The target is a MoaD/ThiS family protein from Paenibacillaceae, or possibly one domain of it. The site is a largely hydrophobic patch of strands, edged by polar loops and the C-terminal tail.

Target sequence: MRIEASVPGLLTDCTGGRAKFPLEADTLREALDRMFSDYPLLKRHVYNENGEVRKHVLLCYNKDNIDWLDDLDIPLRPGDKLFVMQLVSGG

The binder is a nanobody, starting from: QVQLQESGGGLVQAGGSLRLSCAASGQTSDIMMMGWFRQAPGKEREFVALILMRRGKTYYADSVQGRFTISRDNAETTVYLQMNSLKPEDTAVYYCAAAKELTSPEIQDLDYWGQGTQVTVSS

Predicted structure:
Amino acid sequence: MRIEASVPGLLTDCTGGRAKFPLEADTLREALDRMFSDYPLLKRHVYNENGEVRKHVLLCYNKDNIDWLDDLDIPLRPGDKLFVMQLVSGG
Amino acid sequence: QVQLQESGGGLVQAGGSLRLSCAASGQTSDIMMMGWFRQAPGKEREFVALILMRRGKTYYADSVQGRFTISRDNAETTVYLQMNSLKPEDTAVYYCAAAKELTSPEIQDLDYWGQGTQVTVSS
Repeated sequence: MRIEASVPGLLTDCTGGRAKFPLEADTLREALDRMFSDYPLLKRHVYNENGEVRKHVLLCYNKDNIDWLDDLDIPLRPGDKLFVMQLVSGG
Repeated sequence: QVQLQESGGGLVQAGGSLRLSCAASGQTSDIMMMGWFRQAPGKEREFVALILMRRGKTYYADSVQGRFTISRDNAETTVYLQMNSLKPEDTAVYYCAAAKELTSPEIQDLDYWGQGTQVTVSS
């Protein structure tokens, strides 16, 4: 299943200059694993050294914060989206 | 489709408190997030606080963490910002914003915006 991932402009250097890019996966876990395997610098901006999502990062699968999901082995559907957002004050 | 109206701004002494309200009207049942932003004179608009509507998860800018609290009233789709221990640097126009879906990973690109309410903190 092909889904779209999006990163903010400040992180496009971590994703080959692309703010939006496809991920080919069957489950959400597989999509996340593939994204961070393809873009290890992105992983460092999303997760802290303890493997937790950073305080100022919102990682959403569709309308869900992934921290709320009990199981990431969710089957992907056409049109599903994955967002990495940074909740930073000001510019 | 969605209209946002802020209220509760005003003049307050440093160390004081204000409570802002943002009333959403129109087709509001599918709003996924609401938040507060502010813009001081000569500065760019900056993120203050966000609440995800489904489960109430909240996020704060570092500059307001521990002093400001975002909350909501589920019955009327109204969001509040309780601002305590106010400082002169909190002086700004405060904007409410909302989105029904994510179309951008940039938090400043929410779809619906209010007209703003002035908060002035005097020393």

Numbering runs sequentially along each chain, with no antibody scheme. Every structure and binding outcome here is computed, not measured.

At the start, the binder's CDR2 lies against target Leu58, Asn65, Trp68 and Leu87, while CDR3 reaches from target Ser6 and Pro8 to Phe83 and Met85. Each mutant is built on the best design so far, called the reference, and compared with it.

## L50F and Y59K

Does the L50F/Y59K mutant outperform the reference? No, it is predicted to underperform badly.

In the reference, both CDR2 residues pack on target Leu87, and Tyr59 also covers target Leu58 and hydrogen-bonds to Asn65. The mutant has no reliable pose. Phenylalanine may crowd the patch, or lysine may put a charge against the leucines.

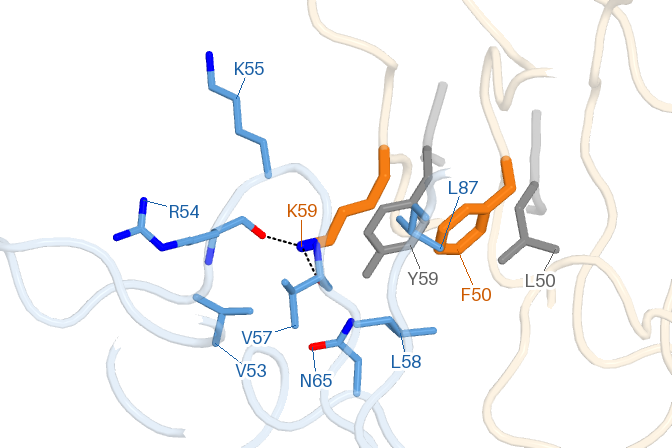
L50F and Y59K near target Leu58, Asn65 and Leu87, with old side chains gray, new ones orange and target residues blue. These views use one predicted model apiece and draw its polar contacts as dashes; the text goes by what most predictions agree on, which may be fewer bonds.

## P105Q and E106V

Is binding better after P105Q and E106V? It is predicted to be much worse.

In CDR3, Pro105 rests on target Ser6, Val7 and Pro8, while Glu106 touches Pro8 and hydrogen-bonds to the Gly9 backbone. Valine's side chain cannot make that bond, and glutamine is longer and more polar than proline. Either could explain why no convincing complex emerges.

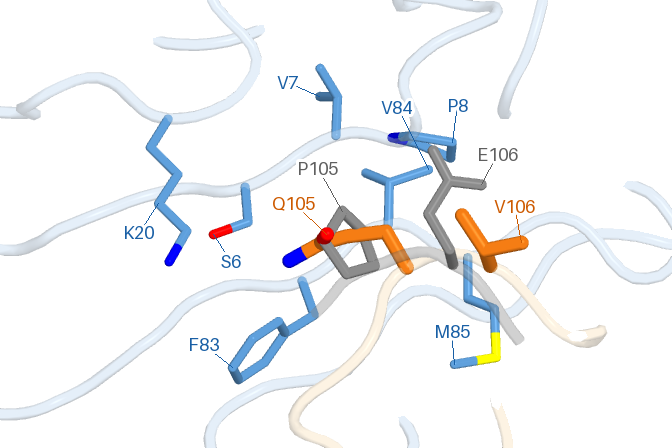
P105Q and E106V beside target Ser6, Val7 and Pro8.

## T103Y and S104I

Should we expect T103Y and S104I to leave binding intact? The prediction is a large change for the worse.

Both original CDR3 residues graze target Phe83, and Ser104 also brushes Met85. Larger side chains might fill that space, but the mutant finds no dependable pose. Perhaps there is little room, or the loop's shape needs small residues.

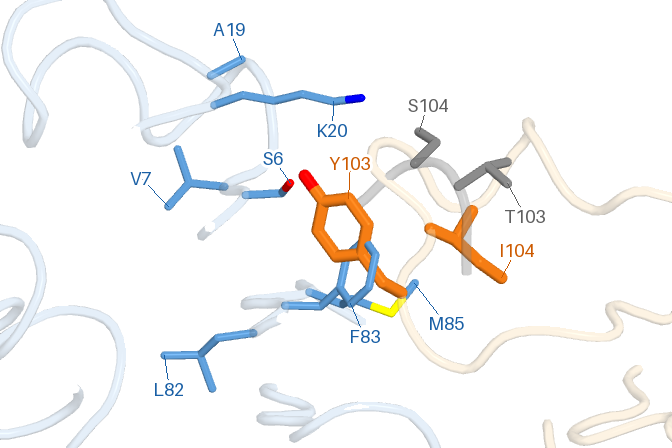
T103Y and S104I laid onto the reference pose, near target Lys20, Phe83 and Met85.

## D30S and L50F

Does the D30S/L50F mutant gain or lose affinity? It loses a great deal of predicted affinity.

Its placement is uncertain, too. Asp30 in CDR1 has no lasting target contact, whereas Leu50 sits on target Leu87. Having appeared in both this pair and the first, the bulkier Phe50 is the likelier culprit, though it is never tested alone.

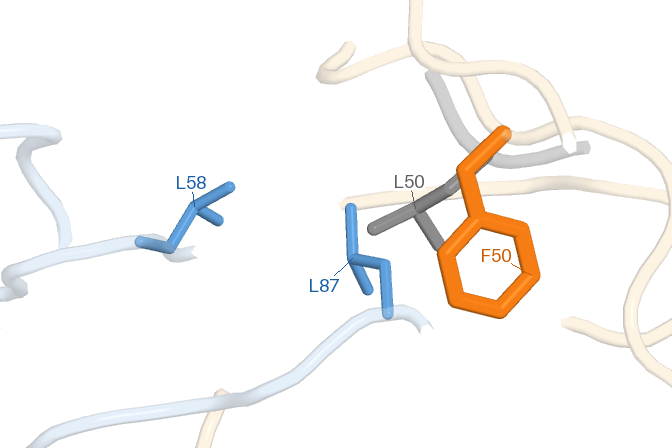
L50F beside target Leu58 and Leu87.

## L52H and K100M

Would the binder do better or worse with L52H and K100M? Far worse, the prediction says.

Leu52 in CDR2 nestles against target Leu58, Asn65 and Trp68, while Lys100 in CDR3 only skims target Lys63. No trustworthy pose remains. A polar, rigid histidine may suit that mostly greasy spot poorly, but the swaps cannot be separated.

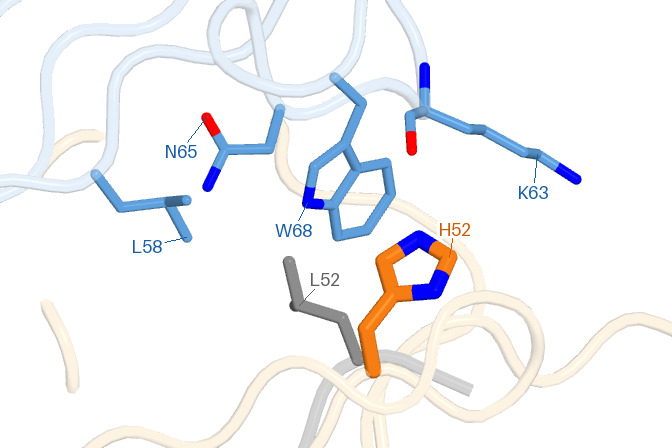
L52H laid onto the reference pose, among target Leu58, Asn65 and Trp68.

## M32F and L52M

How does the M32F/L52M mutant stack up? It comes out ahead in predicted binding and becomes the reference.

Phe32 in CDR1 leans on target Lys63, as methionine did. Met52 keeps target Leu58 and Trp68 but lets go of Asn65, and binder Phe47 loses target Val88. Flexible, hydrophobic methionine may fit comfortably at 52, but the contacts show no obvious gain and neither swap can take sole credit.

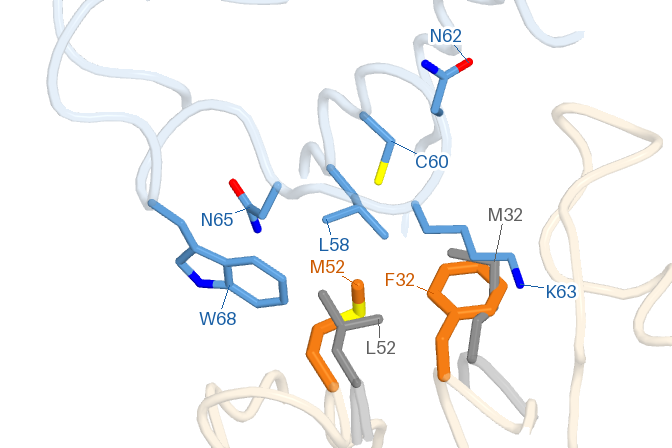
M32F and L52M with target Leu58, Lys63, Asn65 and Trp68.

## Y59D

Does Y59D outperform the reference? No, its computed binding falls far short.

Asp59 hydrogen-bonds to the backbone and side chain of target His56 and still touches Leu87, while binder Pro105 picks up target Phe83. But tyrosine's packing on target Leu58 and its bond to Asn65 are gone. New polar contacts apparently cannot replace a ring covering the leucines.

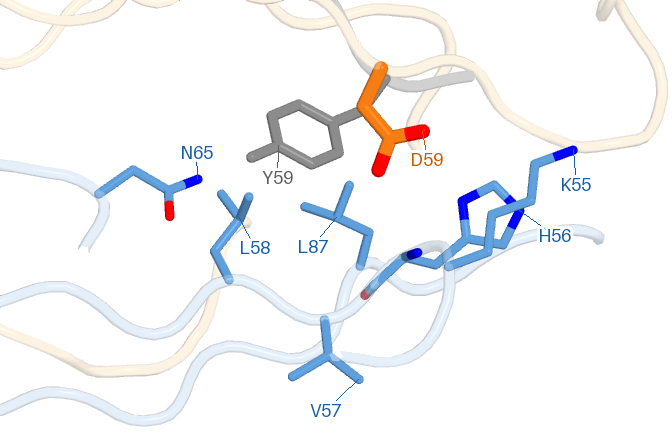
Y59D near target His56, Leu58, Asn65 and Leu87.

## Y59E and Q108T

Is binding better after Y59E and Q108T? No, it is modelled as much worse.

Glu59 keeps only target Leu87. Gln108 in CDR3 brushed the target's tail from Val88 to Gly90, and threonine makes no stable contact. Binder Arg55 also loses its bond to the target's Trp68 backbone, although Pro105 again meets target Phe83. The parallel with Y59D points toward the acid at 59, without clearing Q108T.

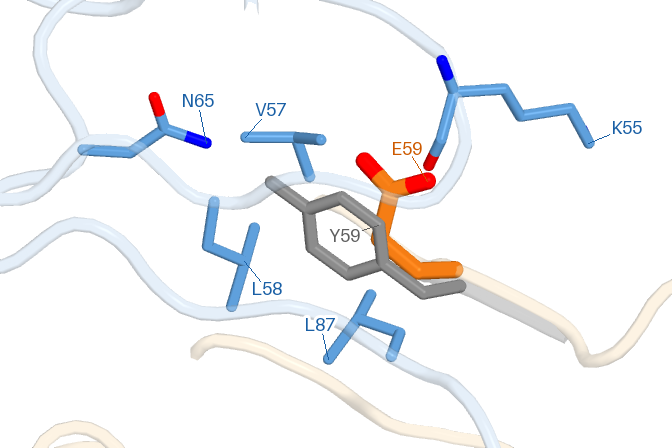
Y59E near target Leu58, Asn65 and Leu87.

## I107F

Should we expect I107F to leave binding intact? No, expect a change for the worse.

Ile107 in CDR3 touches both target Met85 and Leu87, but phenylalanine keeps only Met85. Both side chains are hydrophobic, so shape probably matters: branched isoleucine seems to fit the pair better than a flat ring.

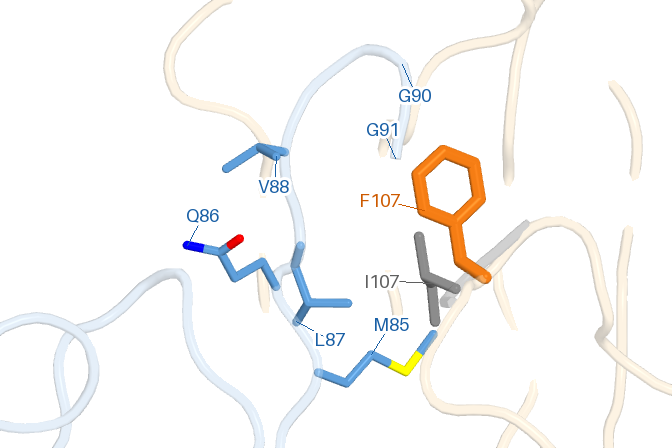
I107F beside target Met85 and Leu87.

## D30P and F32M

Does the D30P/F32M mutant gain or lose affinity? It gains predicted affinity and takes over as the reference.

Asp30 now grazes target Lys63, a contact Pro30 gives up, while the restored Met32 still packs there. Binder Tyr60 gains a backbone hydrogen bond to target His56. However, binder Asp62 loses its salt bridge to target Lys55, and binder Lys100 its backbone bond to target Lys63. Proline might steady CDR1, but these mixed changes leave the gain unexplained.

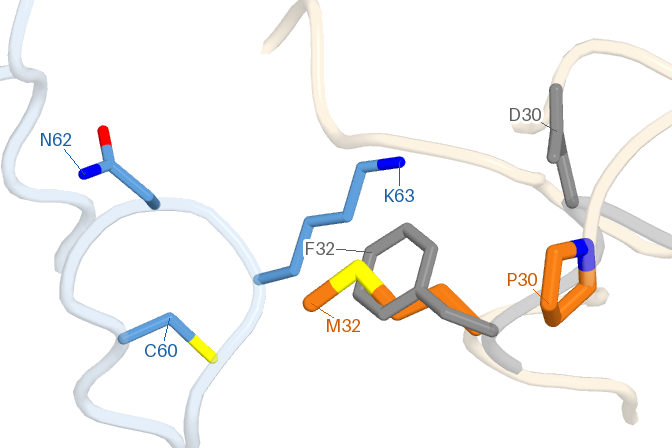
D30P and F32M near target Cys60, Asn62 and Lys63.

## Y59W

Would the binder do better or worse with Y59W? Neither, as predicted binding is similar, and the reference stays.

Tryptophan covers target Leu58 and Leu87 as tyrosine does. The bond to target Asn65 disappears, as does binder Tyr60's to target His56. Aromatic packing appears to matter more than either.

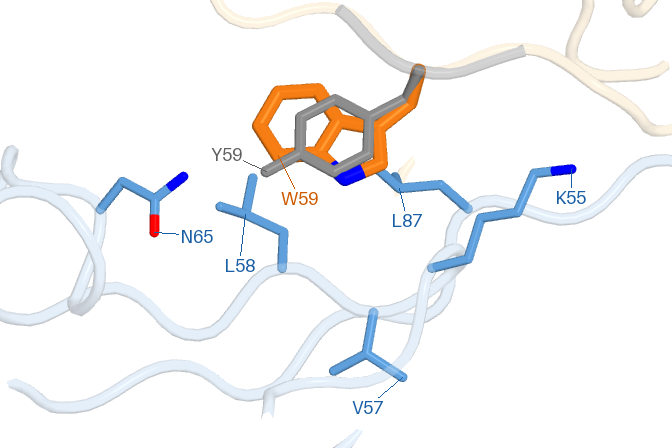
Y59W against target Leu58 and Leu87, with Asn65 nearby.

## M32F

How does M32F alone stack up against the reference? It is predicted to fall far behind.

Phe32 adds target Cys60 and Trp68 to its Lys63 contact, and binder Pro105 reaches target Phe83, but binder Met52 loses the contact it had regained with target Asn65. The ring may disturb neighboring packing. Methionine is favored alongside Pro30, which hints that the earlier M32F/L52M gain came from Met52, though that background differed.

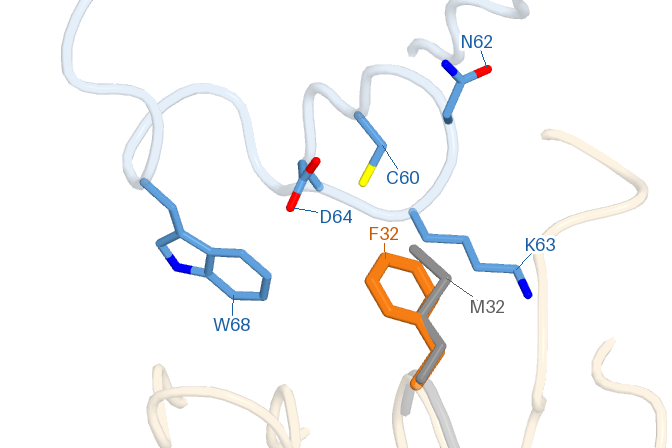
M32F near target Cys60, Lys63 and Trp68.

## K57E and P105Y

Does the K57E/P105Y mutant outperform the reference? No, it underperforms in the prediction.

Lys57 in CDR2 only skirted target Trp68, whereas glutamate packs on it and hydrogen-bonds to it. Tyr105 keeps proline's contacts, bonds to target Ser6 and reaches Lys20 and Phe83. Binder Met32, Met33 and Arg55 gain contacts too. Yet binder Met52 loses target Leu58, Asn65 and Trp68, suggesting a shift that trades central packing for contacts elsewhere.

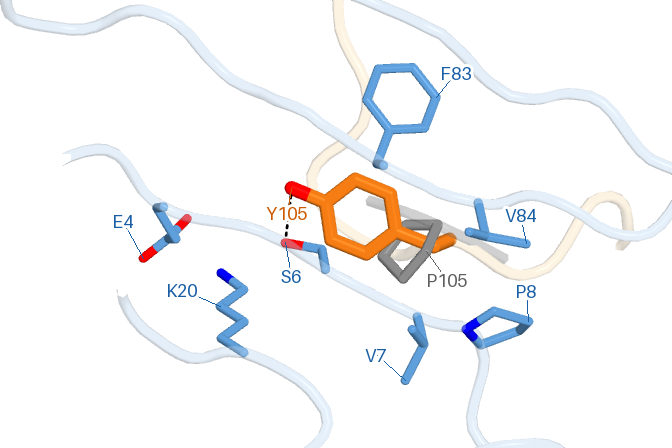
P105Y near target Ser6, Pro8, Lys20 and Phe83.

## Y59N and S104E

Is binding better after Y59N and S104E? No, it is computed to be much worse.

No credible pose is found. Asparagine removes the ring from target Leu58 and Leu87, and glutamate brings a charge close to target Phe83 and Met85. Each plausibly mismatches a hydrophobic surface.

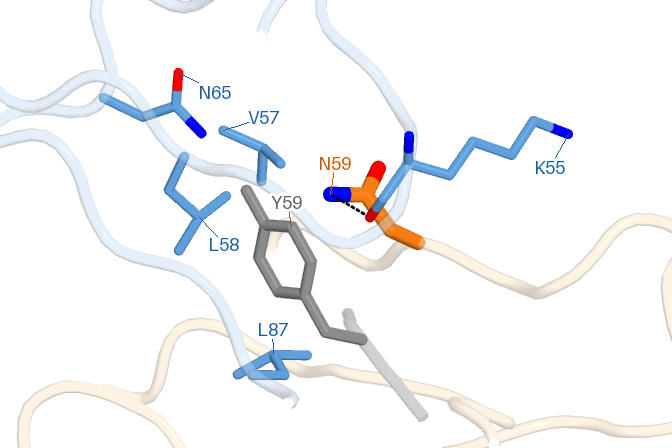
Y59N near target Leu58, Asn65 and Leu87.

## Y59F

Should we expect Y59F to leave binding intact? Yes, predicted binding holds about level, so tyrosine stays.

Removing the hydroxyl ends the hydrogen bond to target Asn65 but preserves packing on Leu58 and Leu87. As with tryptophan, the ring seems to be what counts.

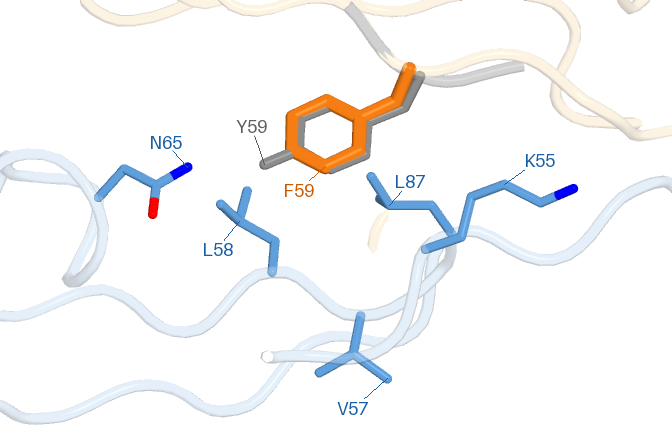
Y59F against target Leu58 and Leu87, with Asn65 nearby.

## P105A

Does the P105A mutant gain or lose affinity? It gains, by prediction, and the swap is kept.

Alanine retains proline's contacts with target Ser6, Val7 and Pro8. Binder Thr103 gains a backbone hydrogen bond to target Lys20, and binder Asp62 recovers its salt bridge with target Lys55. A small residue without proline's backbone constraint may let CDR3 settle more closely.

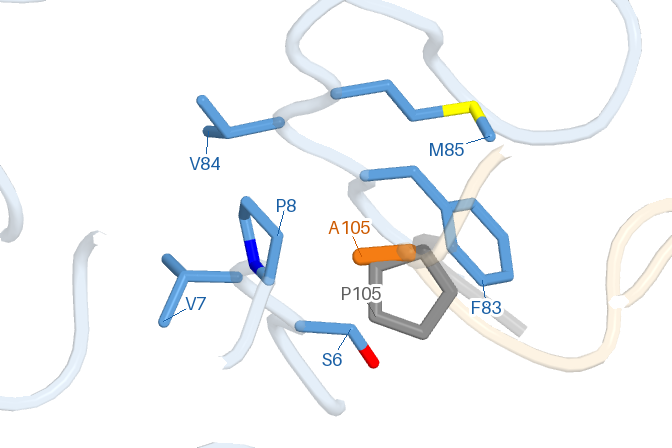
P105A beside target Ser6, Val7 and Pro8.

## What the target wants

The best design overall carries D30P, L52M and P105A. It is predicted to bind far better than the start, with a confidently modelled interface.

Final sequence: QVQLQESGGGLVQAGGSLRLSCAASGQTSPIMMMGWFRQAPGKEREFVALIMMRRGKTYYADSVQGRFTISRDNAETTVYLQMNSLKPEDTAVYYCAAAKELTSAEIQDLDYWGQGTQVTVSS

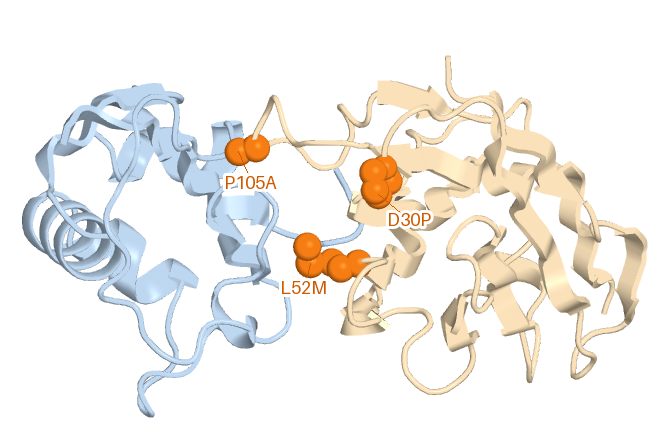
The final complex, with the target pale blue, the binder pale orange and side chains that differ from the start as orange spheres.

The predictions favor well-fitted hydrophobic packing at the center. Binder position 59 wants an aromatic ring over target Leu58 and Leu87, whether tyrosine, phenylalanine or tryptophan. Around it, the favored design has Leu50 on target Leu87, Met52 on target Leu58 and Trp68, and branched Ile107 across target Met85 and Leu87. Binder Phe47 and Leu102 extend that packing, though neither is varied.

At the edges, the predictions prefer methionine at 32, alongside Pro30, and a small alanine at 105. Binder Arg54 and Asp62 pair with target Asp64 and Lys55, and binder Glu106 bonds to the target's Gly9 backbone, but their individual worth is untested.

The predictions disfavor charged or small polar residues at 59, and phenylalanine at 107 or, alongside Pro30, at 32. Bulk at 50 or 103–105 and histidine at 52 are also suspect, though seen only in paired swaps. Extra contacts are a poor guide when they come at the cost of the central packing.